Biochemist: An arginine on one strand of our target, a DUF2922 domain-containing protein from Globicatella, meets a nanobody through both its side chain and its backbone.

The target sequence is: MAEVTTTNLELQIKNAAGKAKVVRVPEPSLGLDRVTTEKAAQDLIEANIFVDDSGDPYVTNVGARYVKRTVDEIYNVENEPAV

The starting nanobody is: QVQLVESGGGSVQPGESLRLSCQASGRISSYIYMAWYRQAPGKQRELVARITKVGRTDYGDSAWGRFTISRDNTRNTVYLQMTSLNVEDTAVYYCNGLILDPYDPYVLYAYWGRGTQVTVSS

The two are predicted to dock like this:
């Protein structure tokens, strides 16, 4: 029985109204620094492809983080052998 | 789950053409954005071309009138037509895509393919 950990890189951007979008990168390169992650988010902002329902473009580069999620499963009948 | 699979890479001589394909697999509702990036040995990964869901295209400096991005929305496939290739175009070409989370409209997923090698040599 083994625990499972997944890691995502998250880039956060906002529009002028303060609404956020989170871009998740699964299976990211680990150890990325601010320069690299800030550039990645800035490239998304400059693509100018995100607009909310009111037409406000997403232009604020808020931050980047690694988010790890660990699941230590106690039981799951769907993972058990069939009888 | 979403996978992006590149194909069409290979070895060609200067002046020749190649067409790269990127096919999405798994369960997806739509792509907002798809792009081609490339990385030559010893260089940073750079944007080659991108295309949005509504068809707007942008090209990096490296594409300079020689490359065309296009898509087939019914197959979730994006193409990069490369013409007038030269040795400076030798790189691994990566497909990239952004997909909406089906449950949360403020969350997107960025996926990358494993890359396809393009080699231009005489």
């Amino acid at each position: 029985m083994a625990e499972v950990t997944t890691t995502n890189l998250e880039l956060q951007i906002k529009n002028a109204a303060g609404k956020a979008k989170v871009v998740r990168v699964p299976e990211p390169s680990l150890g990325l620094d601010r320069v690299t992650t800030e550039k990645a988010a800035q490239d998304l902002i400059e693509a100018n492809i995100f607009v909310d329902d009111s037409g406000d473009p997403y232009v604020t580069n808020v931050g980047a983080r690694y988010v790890k999620r660990t699941v230590d499963e106690i039981y799951n009948v769907e993972n058990e052998p069939a009888v | 789950q979403v996978q992006l699979v590149e194909s069409g890479g290979g070895s060609v001589q200067p002046g020749e053409s190649l067409r790269l394909s990127c096919q999405a697999s798994g369960r997806i509702s739509s792509y907002i954005y798809m792009a081609w990036y490339r990385q030559a040995p010893g260089k940073q990964r750079e944007l080659v071309a991108r295309i949005t869901k509504v068809g707007r295209t942008d090209y990096g400096d490296s594409a300079w009138g020689r490359f065309t991005i296009s898509r087939d929305n019914t197959r979730n496939t994006v193409y990069l037509q490369m013409t007038s290739l030269n040795v400076e175009d030798t790189a691994v070409y990566y497909c990239n895509g952004l997909i909406l989370d089906p449950y949360d409209p403020y969350v997107l997923y960025a996926y990358w393919g494993r890359g396809t090698q393009v080699t231009v040599s005489s």

How do they fit together?

Structural biologist: That arginine is Arg24, numbering each chain sequentially rather than by an antibody scheme. The binder's CDR3 pairs with its strand, while CDR1 and CDR2 meet the target around Ala47 and Ile49, where a helix gives way to a loop. All structures and outcomes here are computed, not measured. Every replacement is in the binder, and each mutant is compared with the parent, the best design so far.

Biochemist: In CDR3, Tyr106 lies against target Ala20 and makes a backbone hydrogen bond with Val22, while Ala110 pairs similarly with Arg24. How would you describe the impact of Tyr106Met + Ala110Val?

Structural biologist: Negative, by prediction, so the parent stays. No reliable pose emerges. Both replacements could disturb the strand pairing, but their effects cannot be separated.

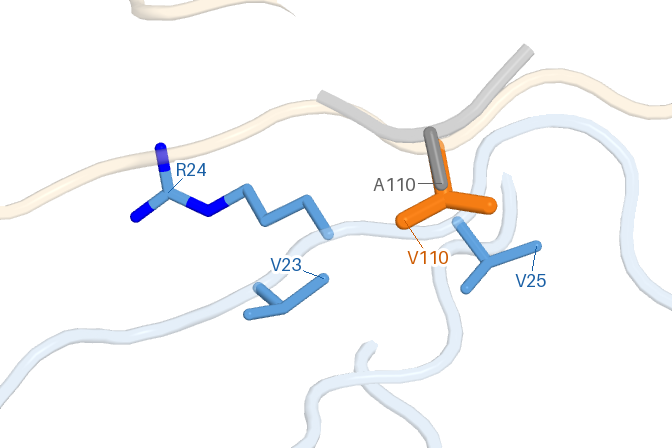
Ala110Val is shown with the old side chain gray, the new one orange, and target Val23, Arg24 and Val25 blue. Dashes in these pictures mark polar contacts in a single prediction; a bond that most other predictions lack is treated as absent in the text.

Biochemist: Binder Tyr109 hydrogen-bonds to target Arg24 and rests against it and Pro26. Should Tyr109Met be considered a gain-of-binding mutant?

Structural biologist: No, it is predicted to lose binding. Its placement is uncertain, but a flexible chain may cover that arginine and proline less well than a broad ring.

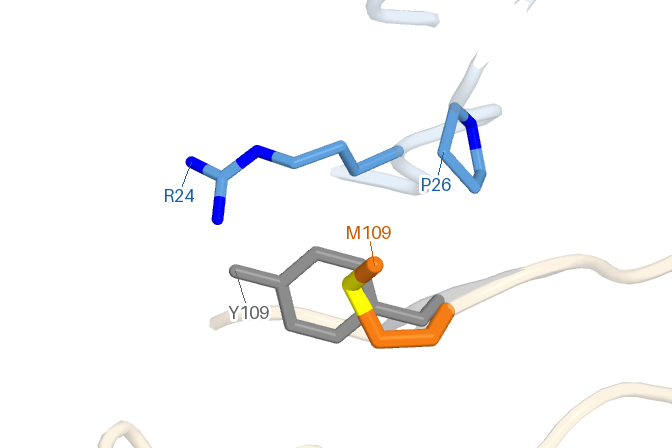
Tyr109Met is shown beside target Arg24 and Pro26.

Biochemist: In CDR1, Tyr33 sits on target Ala47 and Ile49. Would Tyr33Val make the binder worse or better?

Structural biologist: Worse, in the prediction, with no dependable pose. Valine is hydrophobic too, but it may be too short to reach across this patch.

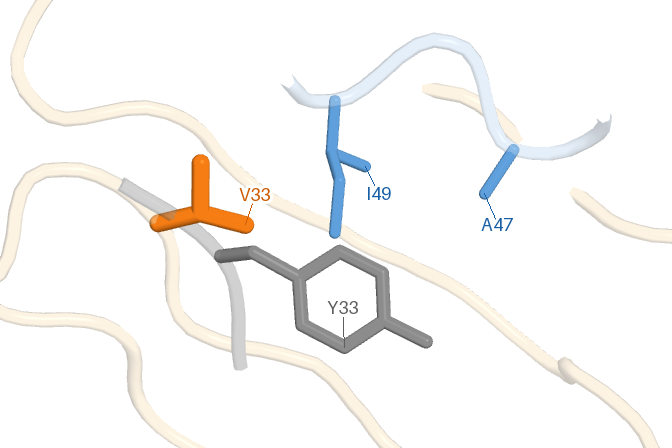
Tyr33Val is shown with target Ala47 and Ile49.

Biochemist: Binder Ile32 touches target Ile49. Binder Leu108 nestles among target Lys21, Val23 and Phe50, its backbone paired with Val22 and Arg24. Does Ile32Phe + Leu108Lys make the binder stick better?

Structural biologist: No, predicted binding is far worse, and the new contacts are unresolved. Putting a charge in leucine's greasy niche is a plausible cost, though the bulkier phenylalanine may contribute.

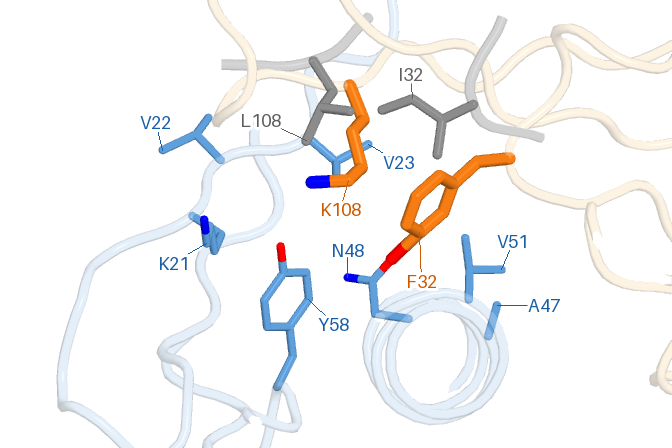
Leu108Lys and Ile32Phe appear with target residues including Lys21, Val23, Ala47 and Asn48.

Biochemist: Leu98, early in CDR3, contacts target Leu44 and Phe50, and binder Tyr33 covers Ala47 and Ile49. Does Tyr33Phe + Leu98Met improve complementarity?

Structural biologist: No, modelled binding worsens. One replacement removes a hydroxyl and the other a branch, but without a trustworthy structure I cannot say which matters.

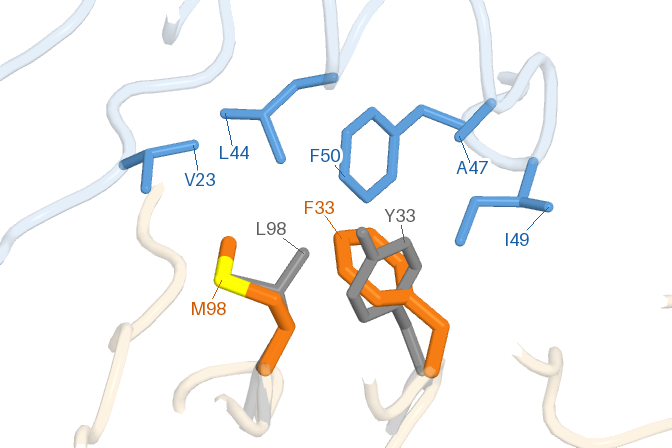
Tyr33Phe and Leu98Met appear with target Val23, Leu44, Ala47, Ile49 and Phe50.

Biochemist: Tyr33Ser + Tyr106Phe changes the tyrosine on target Ala47 and Ile49 and the one on Ala20. Does it reduce affinity?

Structural biologist: Yes, it reduces predicted affinity, and the binder finds no settled position. Small, polar serine may leave the hydrophobic patch uncovered, although this pair does not isolate that effect.

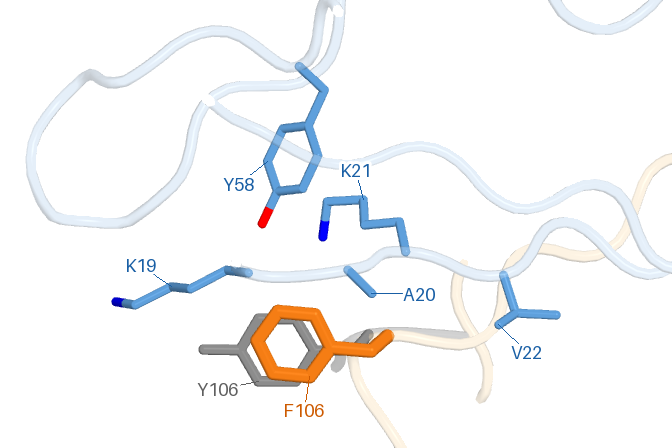
Tyr106Phe is laid onto the parent's pose near target Lys19, Ala20, Lys21 and Val22.

Biochemist: Binder Tyr106 and Val107 lean on target Ala20 and Arg24, respectively. What is the impact of Tyr106Trp + Val107Phe?

Structural biologist: Most likely negative, according to the prediction. The geometry is unclear, but enlarging adjacent side chains might crowd the paired strands.

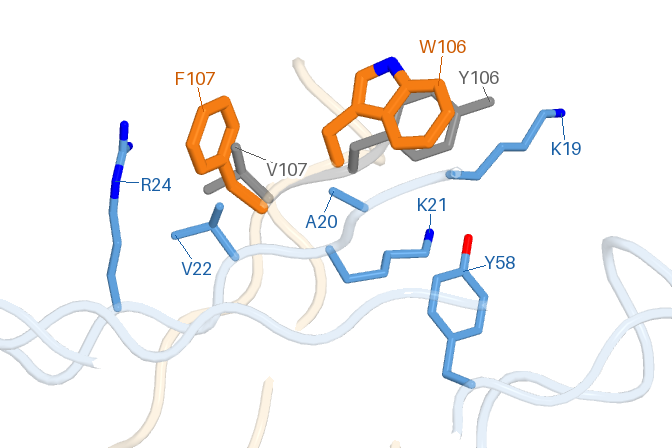
Tyr106Trp and Val107Phe appear with target residues including Ala20, Lys21, Val22 and Arg24.

Biochemist: Tyr109Phe keeps the ring that lies on target Arg24 and Pro26 but drops the hydroxyl, a hydrogen-bonding group. Is that a gain of binding?

Structural biologist: No, a computed loss, with no firm pose to inspect. Perhaps this position prefers a ring with more reach or some polarity.

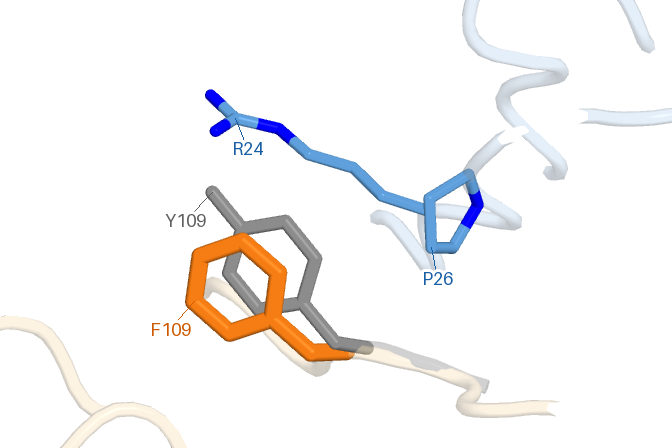
Tyr109Phe is shown beside target Arg24 and Pro26.

Biochemist: Tyr33Trp + Tyr109Glu alters the ring on target Ala47 and Ile49 and the ring on Arg24 and Pro26. Would binding be worse or better?

Structural biologist: Much worse, as modelled. Glutamate might seem a natural partner for arginine, but no credible pose supports a salt bridge. Lost ring surface at binder position 109, excess bulk at 33, or both could be responsible.

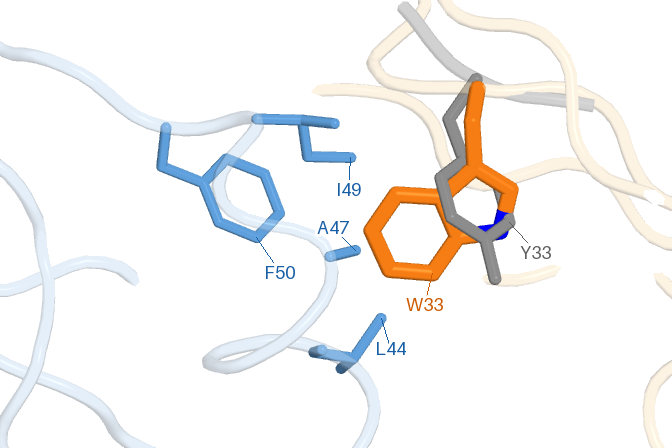
Tyr33Trp is laid onto the parent's pose near target Leu44, Ala47, Ile49 and Phe50.

Biochemist: Binder Leu98 meets target Leu44 and Phe50, and binder Tyr106 meets Ala20. Does Leu98Met + Tyr106Leu stick better?

Structural biologist: No, it is expected to bind worse, and its contacts cannot be assigned. Keeping both positions hydrophobic is apparently not enough.

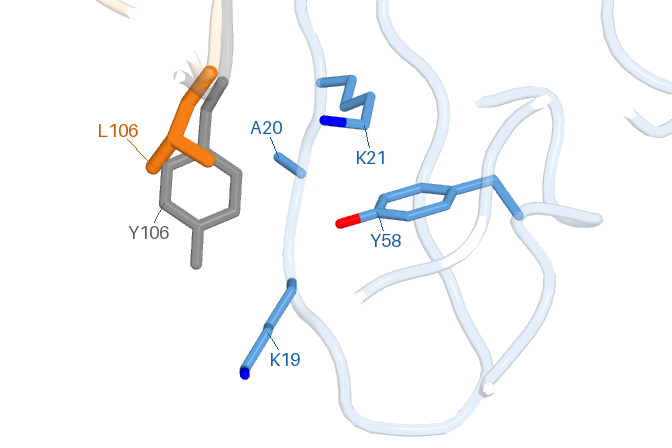
Tyr106Leu is laid onto the parent's pose near target Lys19, Ala20, Lys21 and Tyr58.

Biochemist: Leu98Thr changes only the leucine facing target Leu44 and Phe50. Does it improve the fit?

Structural biologist: No, predicted binding worsens. The pose is undetermined, but shorter, more polar threonine probably fills that nonpolar space poorly.

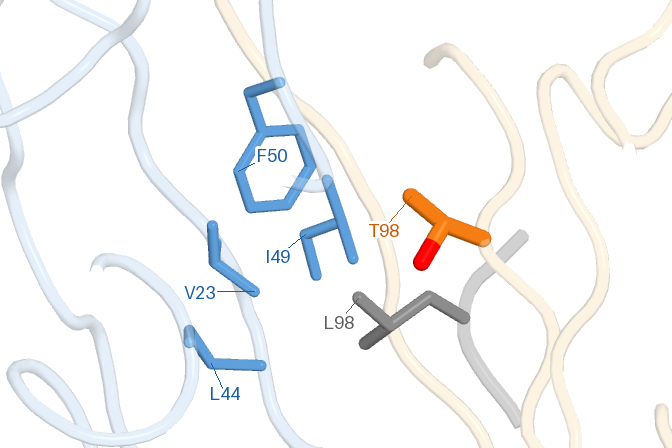
Leu98Thr is shown with target Val23, Leu44, Ile49 and Phe50.

Biochemist: Binder Val107 rests on target Arg24, and binder Ala110 bonds to that arginine's backbone. Does Val107Gly + Ala110Lys reduce affinity?

Structural biologist: Yes, computed affinity falls sharply, with no convincing arrangement of the chains. Glycine could loosen the strand, and lysine could bring unwelcome bulk and positive charge near the arginine.

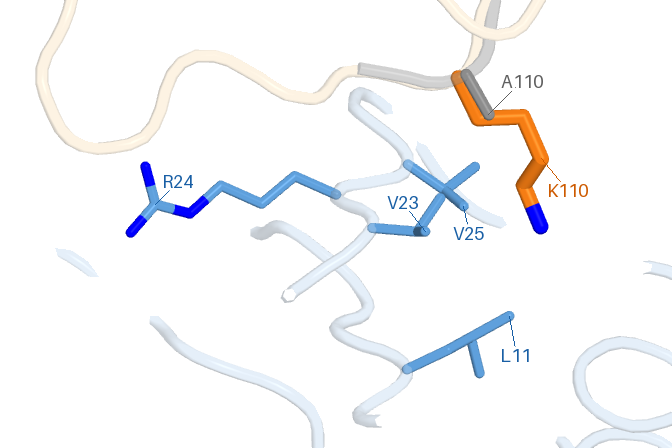
Ala110Lys is laid onto the parent's pose near target Leu11, Val23, Arg24 and Val25.

Biochemist: Tyr109Ser + Ala110Val removes the ring on target Arg24 and Pro26 and enlarges the alanine paired with Arg24. How would you describe its impact?

Structural biologist: Negligible, by prediction, so the starting design remains the parent. The binder sits differently, with Ser109 just grazing target Pro26 and Val110 only brushing target Val25. Those faint contacts do not explain why it holds level.

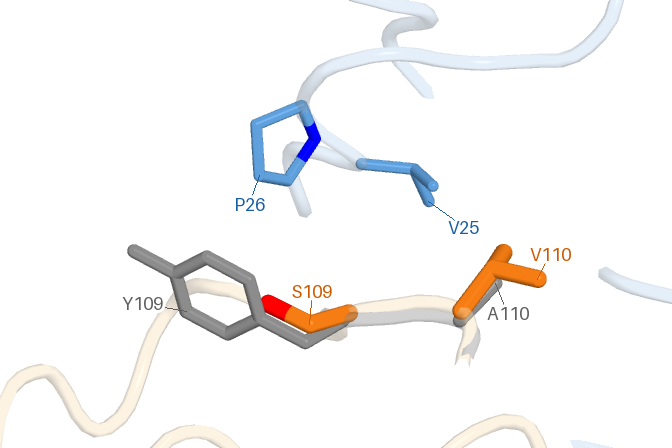
Ala110Val and Tyr109Ser appear near target Val25 and Pro26, with the parent laid onto the new pose.

Biochemist: Further along CDR3, Tyr111 lies against target Pro26. Does Tyr111Trp count as a gain of binding?

Structural biologist: No, it is predicted to be neutral and is not kept. Tryptophan rests on the same proline, so the larger ring seems to find nothing extra.

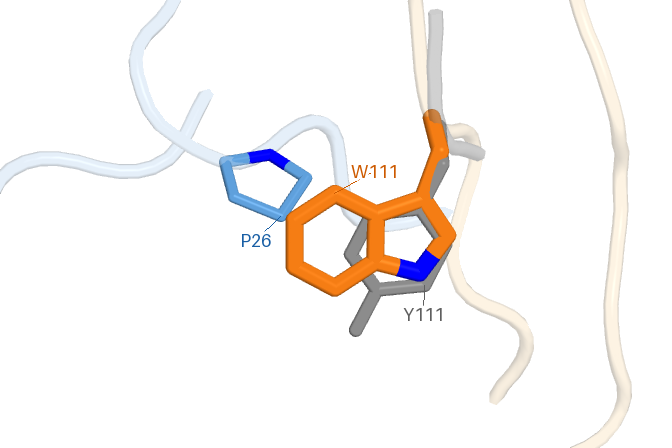
Tyr111Trp is shown beside target Pro26.

Biochemist: Binder Tyr106 touches target Ala20 and pairs with Val22, while binder Val107 touches Arg24. Would Tyr106Asp + Val107Ile be worse or better?

Structural biologist: Far better in predicted binding, and it becomes the parent. Asp106 keeps the backbone bond, lies against target Lys19 and Lys21, and forms a salt bridge with Lys21. Ile107 stays on target Arg24. Elsewhere, binder Thr52 leaves target Ile49, and binder Arg56 loses its bond to the Asn48 backbone. Charge pairing is a plausible reason for the gain, but isoleucine's added surface may share the credit.

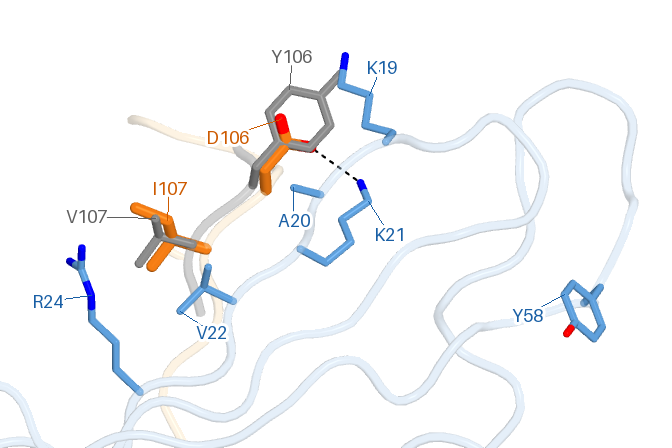
Tyr106Asp and Val107Ile appear with target residues including Lys19, Lys21, Val22 and Arg24.

Biochemist: In this parent, Tyr109 still hydrogen-bonds to target Arg24 and covers it and Pro26. Does Tyr109Trp improve complementarity?

Structural biologist: Yes, modelled binding improves, and the replacement is carried forward. Trp109 touches both residues without the hydrogen bond, so that bond is dispensable here. Its broader ring probably suits the arginine and proline surfaces better.

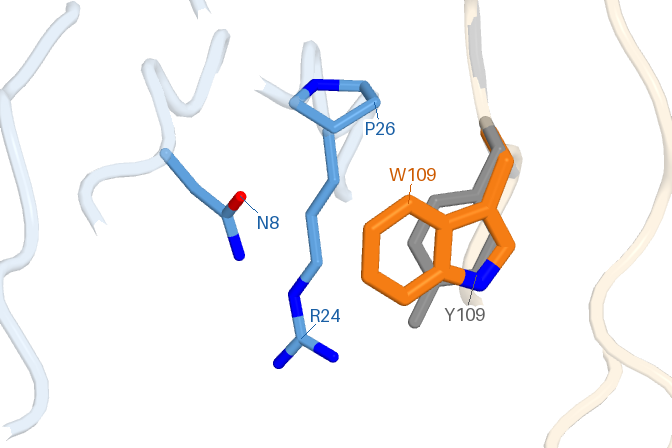
Tyr109Trp is shown with target Asn8, Arg24 and Pro26.

Biochemist: Tyr103 in CDR3 has no lasting contact with the target. Does Tyr103Asp reduce affinity?

Structural biologist: No, expected affinity stays about the same, and the parent is unchanged. Aspartate finds no steady partner either, which may explain the indifference.

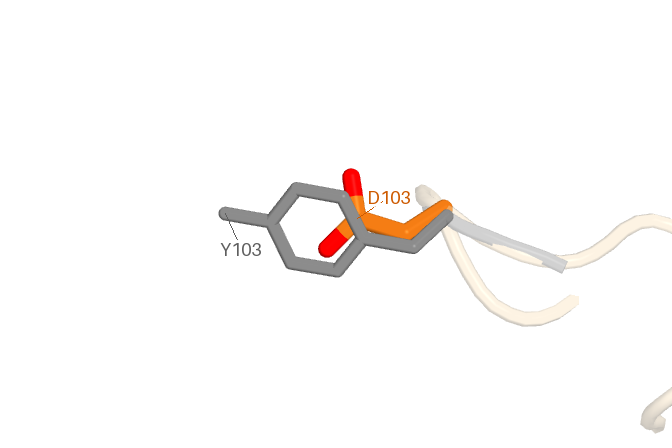
Tyr103Asp is shown with no target residue close enough to draw.

Biochemist: In the parent's CDR2, Arg50 hydrogen-bonds to the backbone of target Asp43 and Glu46 and lies against Glu46 and Ala47. Binder Tyr103 remains unengaged. Does Arg50Phe + Tyr103Asp stick better?

Structural biologist: Yes, predicted binding improves, and both replacements are kept. The binder's new Phe50 rests on target Ala47, giving up the arginine's hydrogen bonds, while Asp103 has no steady contact. Binder Arg56 regains the target's Asn48 backbone, binder Leu98 reaches Val23, and binder Pro105 makes a backbone hydrogen bond to Lys21. Binder Asp106 leaves target Lys19.

Since Tyr103Asp alone is neutral, Arg50Phe is the likelier cause. A nonpolar ring may suit the alanine on this helix and let nearby contacts settle.

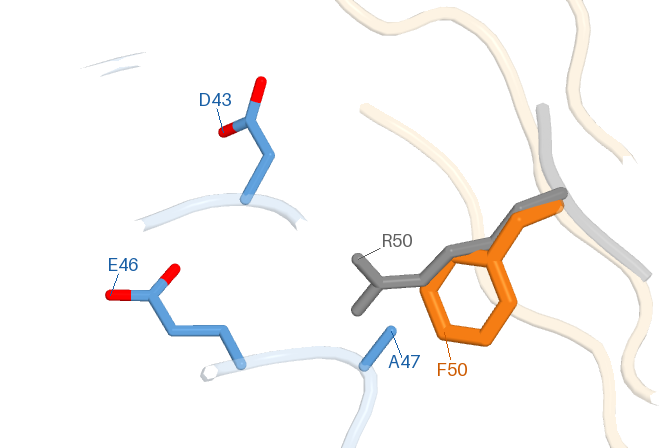
Arg50Phe is shown with target Asp43, Glu46 and Ala47.

Biochemist: Which design is best overall?

Structural biologist: The one carrying Arg50Phe + Tyr103Asp + Tyr106Asp + Val107Ile + Tyr109Trp. It is predicted to bind far better than the start, with a confidently modelled interface.

Its sequence is: QVQLVESGGGSVQPGESLRLSCQASGRISSYIYMAWYRQAPGKQRELVAFITKVGRTDYGDSAWGRFTISRDNTRNTVYLQMTSLNVEDTAVYYCNGLILDPDDPDILWAYWGRGTQVTVSS

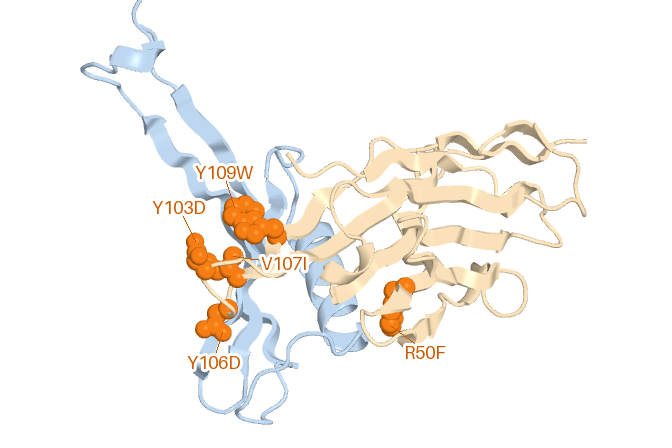
The whole final complex shows the target in pale blue and the binder in pale orange, with side chains that differ from the start as orange spheres.

Biochemist: What does this target want from a binder?

Structural biologist: The predictions favor a CDR3 whose backbone, at positions 106, 108 and 110, pairs with target Val22 and Arg24. Along it, they favor aspartate at 106 facing target Lys21, despite the like charge of target Asp52 nearby, together with isoleucine at 107 on Arg24. Leucine at 108 meets target Phe50, tryptophan at 109 covers Arg24 and Pro26, and 110 stays small. Either tyrosine or tryptophan serves at 111.

Around the target's helix and following loop, they favor nonpolar surfaces of the right shape: binder Leu98 on Leu44, binder Tyr33 across Leu44, Ala47 and Ile49, and binder Phe50 on Ala47. Hydrogen bonds add to these, from framework Tyr37 to target Asp43 and from binder Arg56 to the backbone of Ala47 and Asn48.

In the binder, the predictions argue against valine at 33, threonine at 98, and methionine or phenylalanine at 109. They also suggest avoiding charges at 108 through 110, although each of those large losses involves a second replacement.